The target is a DUF4157 domain-containing protein from Actinomycetota.

Target sequence: MHLWQLRELGNRLNGSTLLGLAIARLGGANMKRGPRGMFVAEGYRLPFPLAGAFTVGDVVITPTDAPTLTGRHREMLAHEEAHAWQWFALLGLPFLPAYLLAMGWSMLRTGDRASANLFETLAGLERGGYRTRD

Starting binder sequence: DQIKLFIKVLQIQQKLAQSLKKGKFDPPEMAKKIKKALKKKAKKTKNPKKQKKYKKLLKAVTIFAKSFERLTEFAMKQTKDLLKQLEKILQ

The two are predicted to dock like this:
């Protein structure tokens, strides 16, 4: 039994994957299965959040598609998958305010939302192209 | 046996959340540090626009810290109650 199977079940039980599927549907995205129990929702059309990709539970949501994400950065899906583990570790919804605090700390220290953000550093920000934001 | 699997997953989630807390990830403590730094910046600046911005950020950090605590308390309680119910079914 692989550890990601426990994450998959846990994020369904804590509601974060259901939230991610709901957000993807509201954004008009096409749902596809990704590796290791992930969903990839492609073609997301809502203006918030402004990002190339974001993760809610086991759902990676992008305005583009998986080949475009991995074409720019080979490890981008793995980076977003690390966020799925963070949703799991923090029991779902508590992750949201925790992330906002970490983002605020990074902005305070560095002027950048990601450079000193623990959640982004653990997801491999240095390897995943922390410079893709302007 | 799905009930045993559910119990295992919920137990792992609880252990991992507690380990992150022990492993120096403490959002309430992080919020304290952010507030201290923002108060320091607010005292040093004489620009009224920056003073208003820092007060706004202090309020936001307070809200995020309270939201984290309330959501975590709720999630931990729901996890604990579900574990208790599932273990009772196995008896």
């Amino acid at each position: 039994m692989h550890l990601w199977q426990l994450r998959e079940l846990g994020n369904r039980l804590n509601g974060s994957t259901l939230l991610g599927l709901a957000i993807a549907r509201l954004g008009g995205a096409n749902m596809k299965r990704g590796p290791r129990g992930m969903f990839v929702a492609e073609g997301y059309r809502l203006p918030f959040p402004l990002a190339g990709a974001f993760t809610v539970g086991d759902v990676v949501i992008t305005p583009t598609d998986a080949p475009t994400l991995t074409g720019r950065h080979r490890e981008m899906l793995a980076h977003e998958e690390a966020h799925a583990w963070q949703w799991f570790a923090l029991l779902g919804l508590p992750f949201l305010p925790a992330y906002l605090l970490a983002m605020g700390w990074s902005m305070l220290r560095t002027g950048d939302r990601a450079s000193a953000n623990l959640f982004e550093t653990l997801a491999g920000l240095e390897r995943g192209g922390y410079r893709t934001r302007d | 046996d799905q009930i045993k699997l559910f119990i295992k997953v919920l137990q792992i989630q609880q252990k991992l959340a507690q380990s992150l807390k022990k492993g120096k990830f403490d959002p309430p403590e992080m919020a304290k540090k952010i507030k201290k730094a923002l108060k320091k910046k607010a005292k040093k600046t004489k620009n009224p626009k920056k003073q208003k911005k820092y007060k706004k950020l202090l309020k936001a950090v307070t809200i995020f810290a309270k939201s984290f605590e309330r959501l975590t308390e709720f999630a931990m309680k729901q996890t604990k109650d579900l574990l208790k119910q599932l273990e009772k079914i196995l008896q």

All structures and outcomes here are computed, so calling a design better or worse reflects a predicted interface and not a measured affinity.

What happens with leucine in place of the binder's Ala17, in helix 1, and serine in place of Ala65, in helix 3? The pair is expected to reduce affinity. Leu17 keeps alanine's contact with the target's Leu91 and also reaches Leu90, while position 65 only grazes target Leu101 either way. These contacts do not explain the loss, and the starting sequence remains the working design.

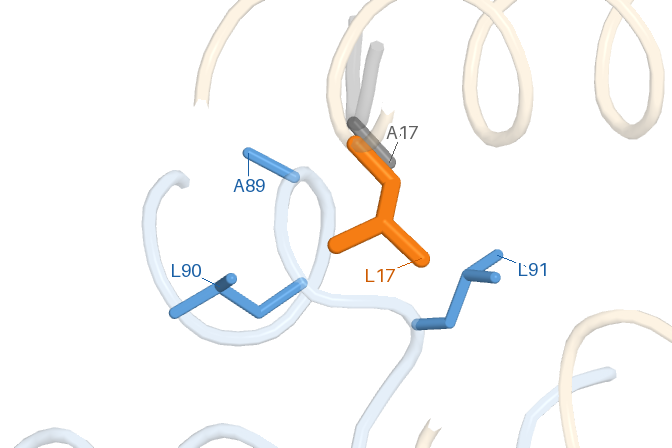
Leucine in place of Ala17 near the target's Ala89, Leu90 and Leu91, with the old side chain gray, the new one orange and target residues blue. These views use one predicted model apiece and draw its polar contacts as dashes; some don't hold up in repeat predictions, and the text doesn't count them.

How does the binder fare with arginine in place of Gln78, in helix 3? This swap is expected to enhance affinity. Glutamine had no lasting contact with the target, whereas arginine hydrogen-bonds to the backbone of target Leu13. Its longer side chain probably brings a hydrogen-bond donor within reach. Arg78 joins the working design.

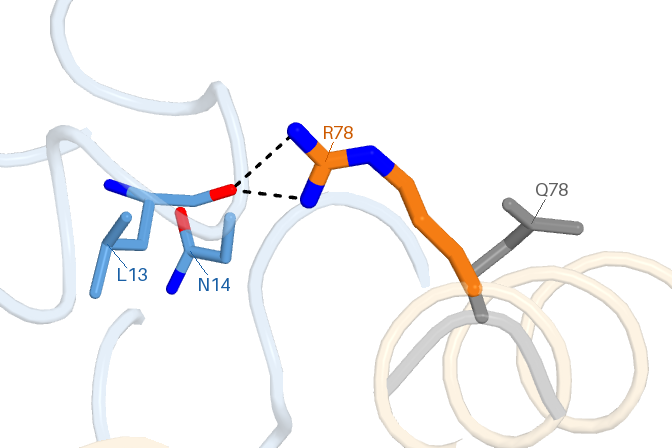
Arginine in place of Gln78, with the target's Leu13 and Asn14.

What does threonine in place of Ile34, in helix 2, do? It is predicted to be harmful. Isoleucine rests against the target's Leu101 and Trp105, but threonine leaves Leu101 and only brushes Trp105 and Leu108. A shorter, more polar side chain seems to cover this hydrophobic patch poorly, and Ile34 stays.

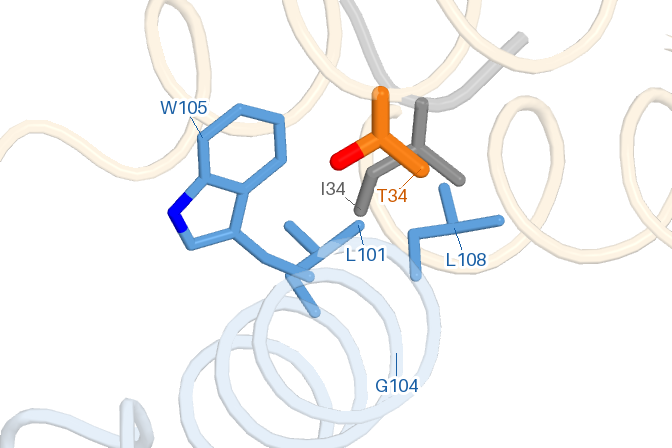
Threonine in place of Ile34, with the target's Leu101, Gly104, Trp105 and Leu108.

What about tryptophan in place of Ile34, together with isoleucine in place of Leu16 and glycine in place of Ala65? The variant is expected to be a weaker binder and is set aside. Trp34 keeps target Leu101 and Trp105 and adds Gly104, while positions 16 and 65 retain their partners. Elsewhere, the binder's Phe25 trades target Ala98 for Leu90, its Met30 loses Trp105, and its Leu38 gains Leu108. The large ring may displace its neighbors, or glycine may loosen helix 3, but this round cannot separate the swaps.

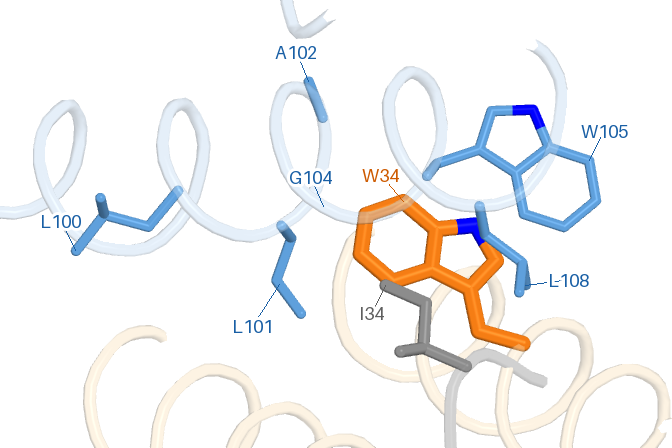
Tryptophan in place of Ile34, with the target's Leu100, Leu101, Ala102, Gly104, Trp105 and Leu108.

How does the design respond to alanine in place of Leu5, arginine in place of Phe68 and serine in place of Thr72? The set is predicted to be very harmful, leaving no reliable model of the complex, and is dropped. In the working design, Leu5 of helix 1 meets target Met1 and Leu9. On helix 3, Phe68 covers target Pro94, Pro97 and Ala98, and Thr72 skims Pro94. Trimming one hydrophobic contact and putting a charge into another could both be costly.

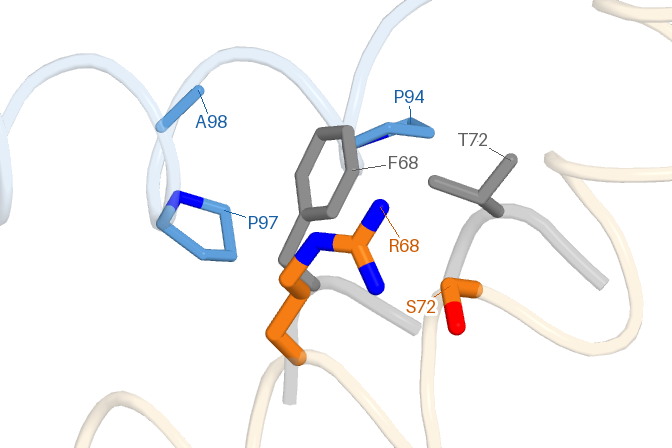
Arginine in place of Phe68 and serine in place of Thr72, with the target's Pro94, Pro97 and Ala98.

What follows from isoleucine in place of Phe68 and phenylalanine in place of Ala75? A much weaker binder is expected, with no dependable placement on the target, so neither swap is kept. Isoleucine lacks the flat ring that lay over the target's Pro94 and Pro97. Ala75, further along helix 3, sits against target Leu91 and Pro94, where a ring may not fit. Either change could be responsible.

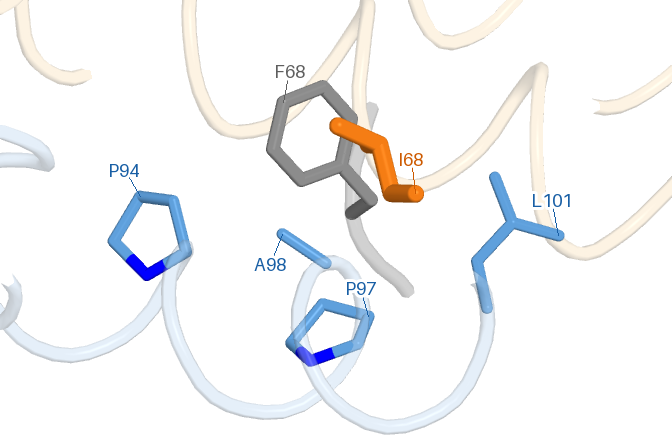
Isoleucine in place of Phe68, with the target's Pro94, Pro97, Ala98 and Leu101.

What is the effect of phenylalanine in place of Leu5, methionine in place of Gln13 and valine in place of Ile34? Together they are expected to reduce affinity sharply, and the working design stands. Gln13, in helix 1, lies against target Gly10, Phe88 and Leu91 and hydrogen-bonds to the Phe88 backbone, which methionine's side chain cannot do. The other swaps alter hydrophobic contacts in helices 1 and 2. The variant's position is too uncertain to show which change matters.

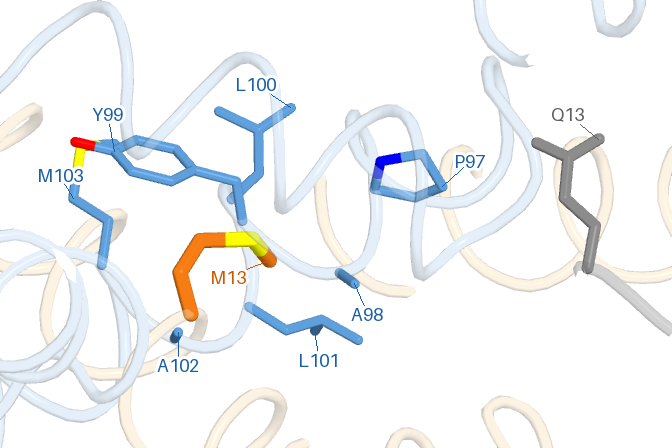
Methionine in place of Gln13, with the variant laid onto the earlier design's pose and target residues Pro97 through Met103 drawn.

How about tryptophan in place of Gln13, leucine in place of Met30 and leucine in place of Val61? This combination is predicted to be severely harmful, yields no trustworthy complex and is discarded. Met30, in helix 2, had contacted target Leu101, Ala102 and Trp105, while Val61, in helix 3, hardly reached Leu101. Crowding by tryptophan beside target Gly10 and Phe88 is a plausible but untested cause.

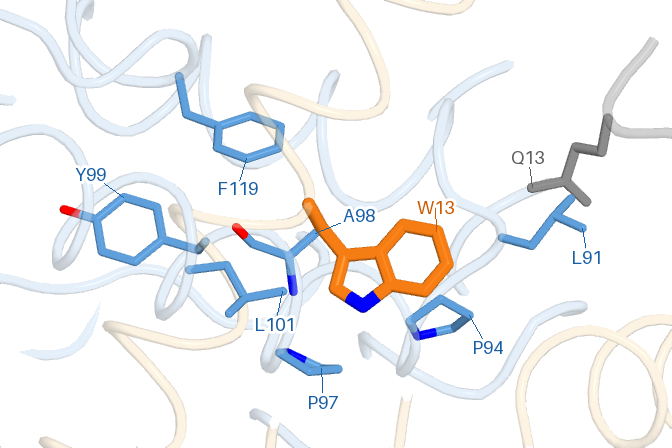
Tryptophan in place of Gln13, with the variant laid onto the earlier design's pose and target residues including Leu91, Pro94, Pro97 and Phe119 drawn.

What does valine in place of Ile34 do alone? It is expected to reduce affinity, so isoleucine stays. Valine contacts target Trp105 and Leu108 but, like threonine, loses Leu101, suggesting that length matters as well as hydrophobicity. The loss is milder than in the three-swap round containing Val34, so the changes at binder positions 5 and 13 probably contributed there.

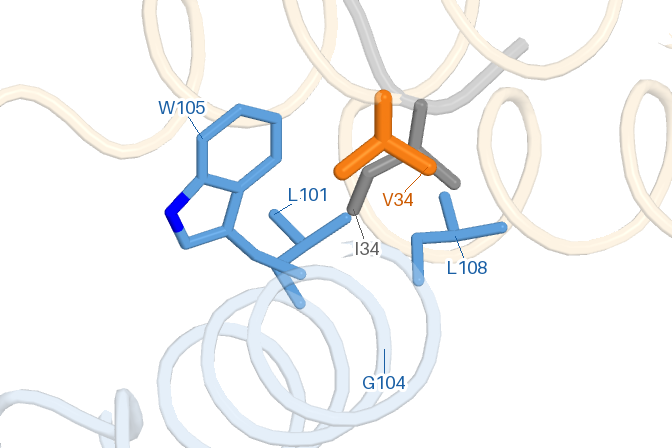
Valine in place of Ile34, with the target's Leu101, Gly104, Trp105 and Leu108.

What comes of isoleucine in place of Leu5, serine in place of Leu20 and glutamate in place of Thr72? The result is expected to be a far weaker binder, with no credible bound arrangement, and is not kept. Isoleucine changes the shape facing target Met1 and Leu9, serine removes helix 1's hydrophobic cover for target Leu90, and glutamate brings a charge near target Pro94. Any of these might contribute.

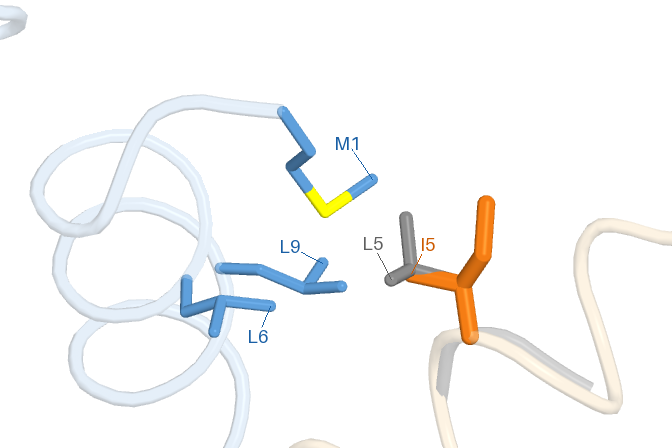
Isoleucine in place of Leu5, with the target's Met1, Leu6 and Leu9.

How does the binder do with leucine in place of Met30 and threonine in place of Leu71? The pair is predicted to be helpful and enters the working design. Leu30 keeps target Leu101 and Trp105 but not Ala102. Thr71, in helix 3, keeps target Leu93 and Pro94 but not Pro97. Meanwhile, the binder's Phe6 gains target Leu13 and its Leu38 gains Leu108. The benefit may come from the helices settling differently, though neither swap can be credited alone.

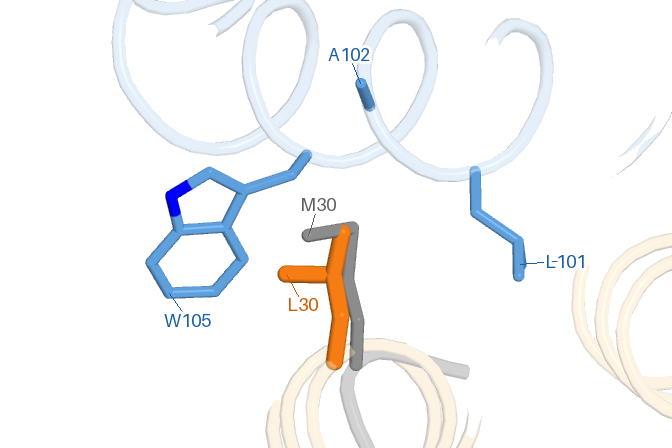
Leucine in place of Met30, with the target's Leu101, Ala102 and Trp105.

What happens to helix 3 with leucine in place of Phe64, tryptophan in place of Phe68 and glutamine in place of Leu82? A stronger binder is expected, and all three swaps carry forward. Leu64 adds target Pro97 to its contacts with Leu100 and Leu101, while Trp68 keeps an aromatic face over Pro94, Pro97 and Ala98. Gln82 hydrogen-bonds to the backbone of target Leu13, which leucine only grazed, and the binder's Arg78 gains bonds to the backbones of target Asn14 and Leu91. These gains apparently outweigh contacts lost by the binder's Val9, Leu20 and Met76.

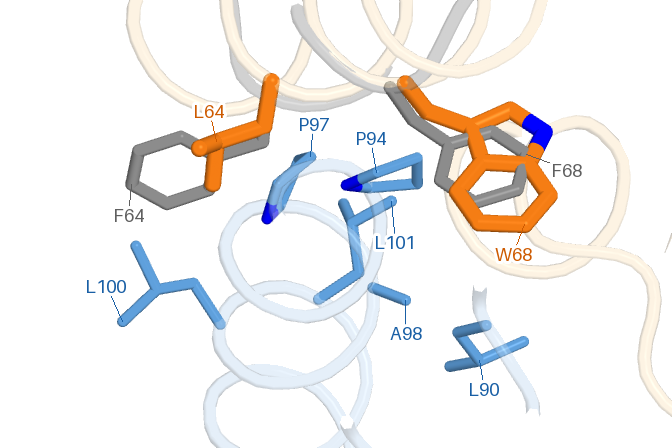
Tryptophan in place of Phe68 and leucine in place of Phe64, with the target's Leu90, Pro94, Pro97, Ala98, Leu100 and Leu101.

What about methionine in place of Leu64 and phenylalanine in place of Thr71? The pair is predicted to be harmless but no improvement, so the working design is unchanged. Met64 meets the same target residues as leucine, and Phe71 adds Pro97 to Leu93 and Pro94. Both positions seem to accept some variety.

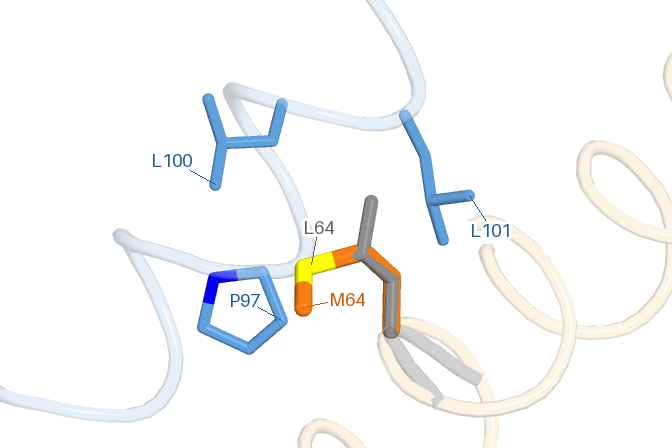
Methionine in place of Leu64, with the target's Pro97, Leu100 and Leu101.

What does threonine in place of Val61 do? It is expected to leave affinity about the same and is not adopted. Both side chains only skim target Leu101, although the binder's Ala31 loses its contact with that residue. A hydroxyl is probably tolerated because position 61 is peripheral.

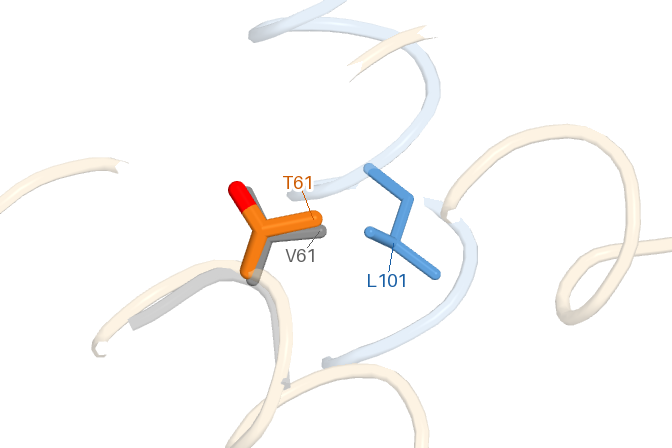
Threonine in place of Val61, with the target's Leu101.

How does the design fare with serine in place of Gln13 and valine in place of Thr72? These swaps are predicted to be harmless, without earning a place in the working design. Serine gives up glutamine's hydrogen bond, by now to the backbone of target Gly10, and makes only faint contact with Phe88 and Leu91. Val72 sits more firmly against target Pro94. Either valine compensates or glutamine's bond matters little, which suggests that bulk may have been the trouble with methionine and tryptophan at position 13.

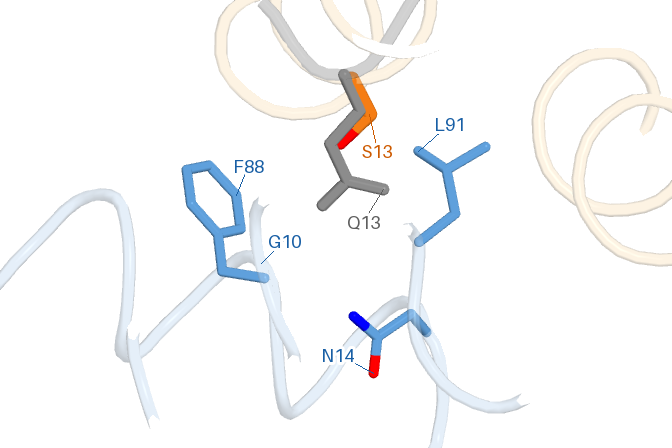
Serine in place of Gln13, with the target's Gly10, Asn14, Phe88 and Leu91.

What results from asparagine in place of Ala17 and isoleucine in place of Ala75? The variant is expected to be a weaker binder and is set aside. Asn17 makes fuller contact with target Leu91, but Ile75 loses Leu91 and keeps only Pro94. The binder's Gln13 also loses target Phe88, Trp68 loses Ala98, and Arg78 loses its bond to Asn14. Larger residues around target Leu91 may push the helices out of position.

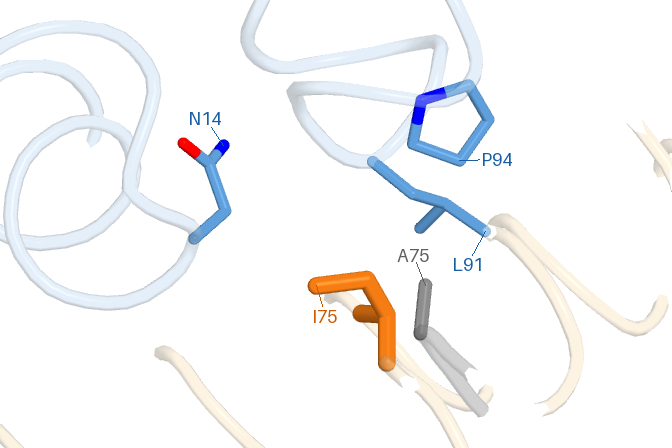
Isoleucine in place of Ala75, with the target's Asn14, Leu91 and Pro94.

The best design overall carries Leu30, Leu64, Trp68, Thr71, Arg78 and Gln82. Its interface is modelled with confidence, and it is expected to be a much stronger binder than the starting design.

Final binder sequence: DQIKLFIKVLQIQQKLAQSLKKGKFDPPELAKKIKKALKKKAKKTKNPKKQKKYKKLLKAVTILAKSWERTTEFAMKRTKDQLKQLEKILQ

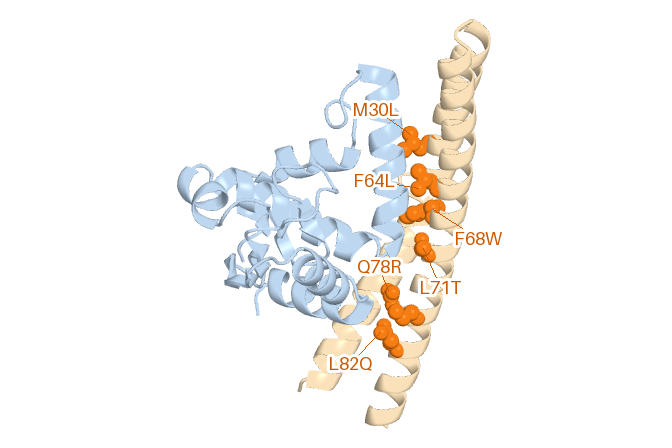
The whole final complex, with the target pale blue, the binder pale orange and side chains that differ from the start as orange spheres.

For this target, the predictions favor a broad hydrophobic face with backbone hydrogen bonds at its edge. In helix 1, the binder's Leu5, Phe6, Val9 and Leu10 cover the target's first helix around Leu9 and Leu13, while Ile12, Leu16 and Leu20 cover target Phe88 through Leu90. The loop residue Phe25 meets target Ala98, Leu118 and Phe119. Helix 2 does best with leucine at 30 and isoleucine at 34 against target Leu101 and Trp105. Helix 3 favors leucine or methionine at 64, an aromatic ring at 68 over target Pro94 and Pro97, and long hydrogen-bond donors, Arg78 and Gln82, reaching the backbone around target Leu13 and Asn14. Binder positions 61 and 71 appear more forgiving.

The clearest thing to avoid is a shorter side chain at binder position 34. The predictions also disfavor replacing Leu5, putting serine at 20, removing the ring at 68, adding large hydrophobic residues at 13 and enlarging Ala17 or Ala75, though each of those changes appears only alongside other swaps.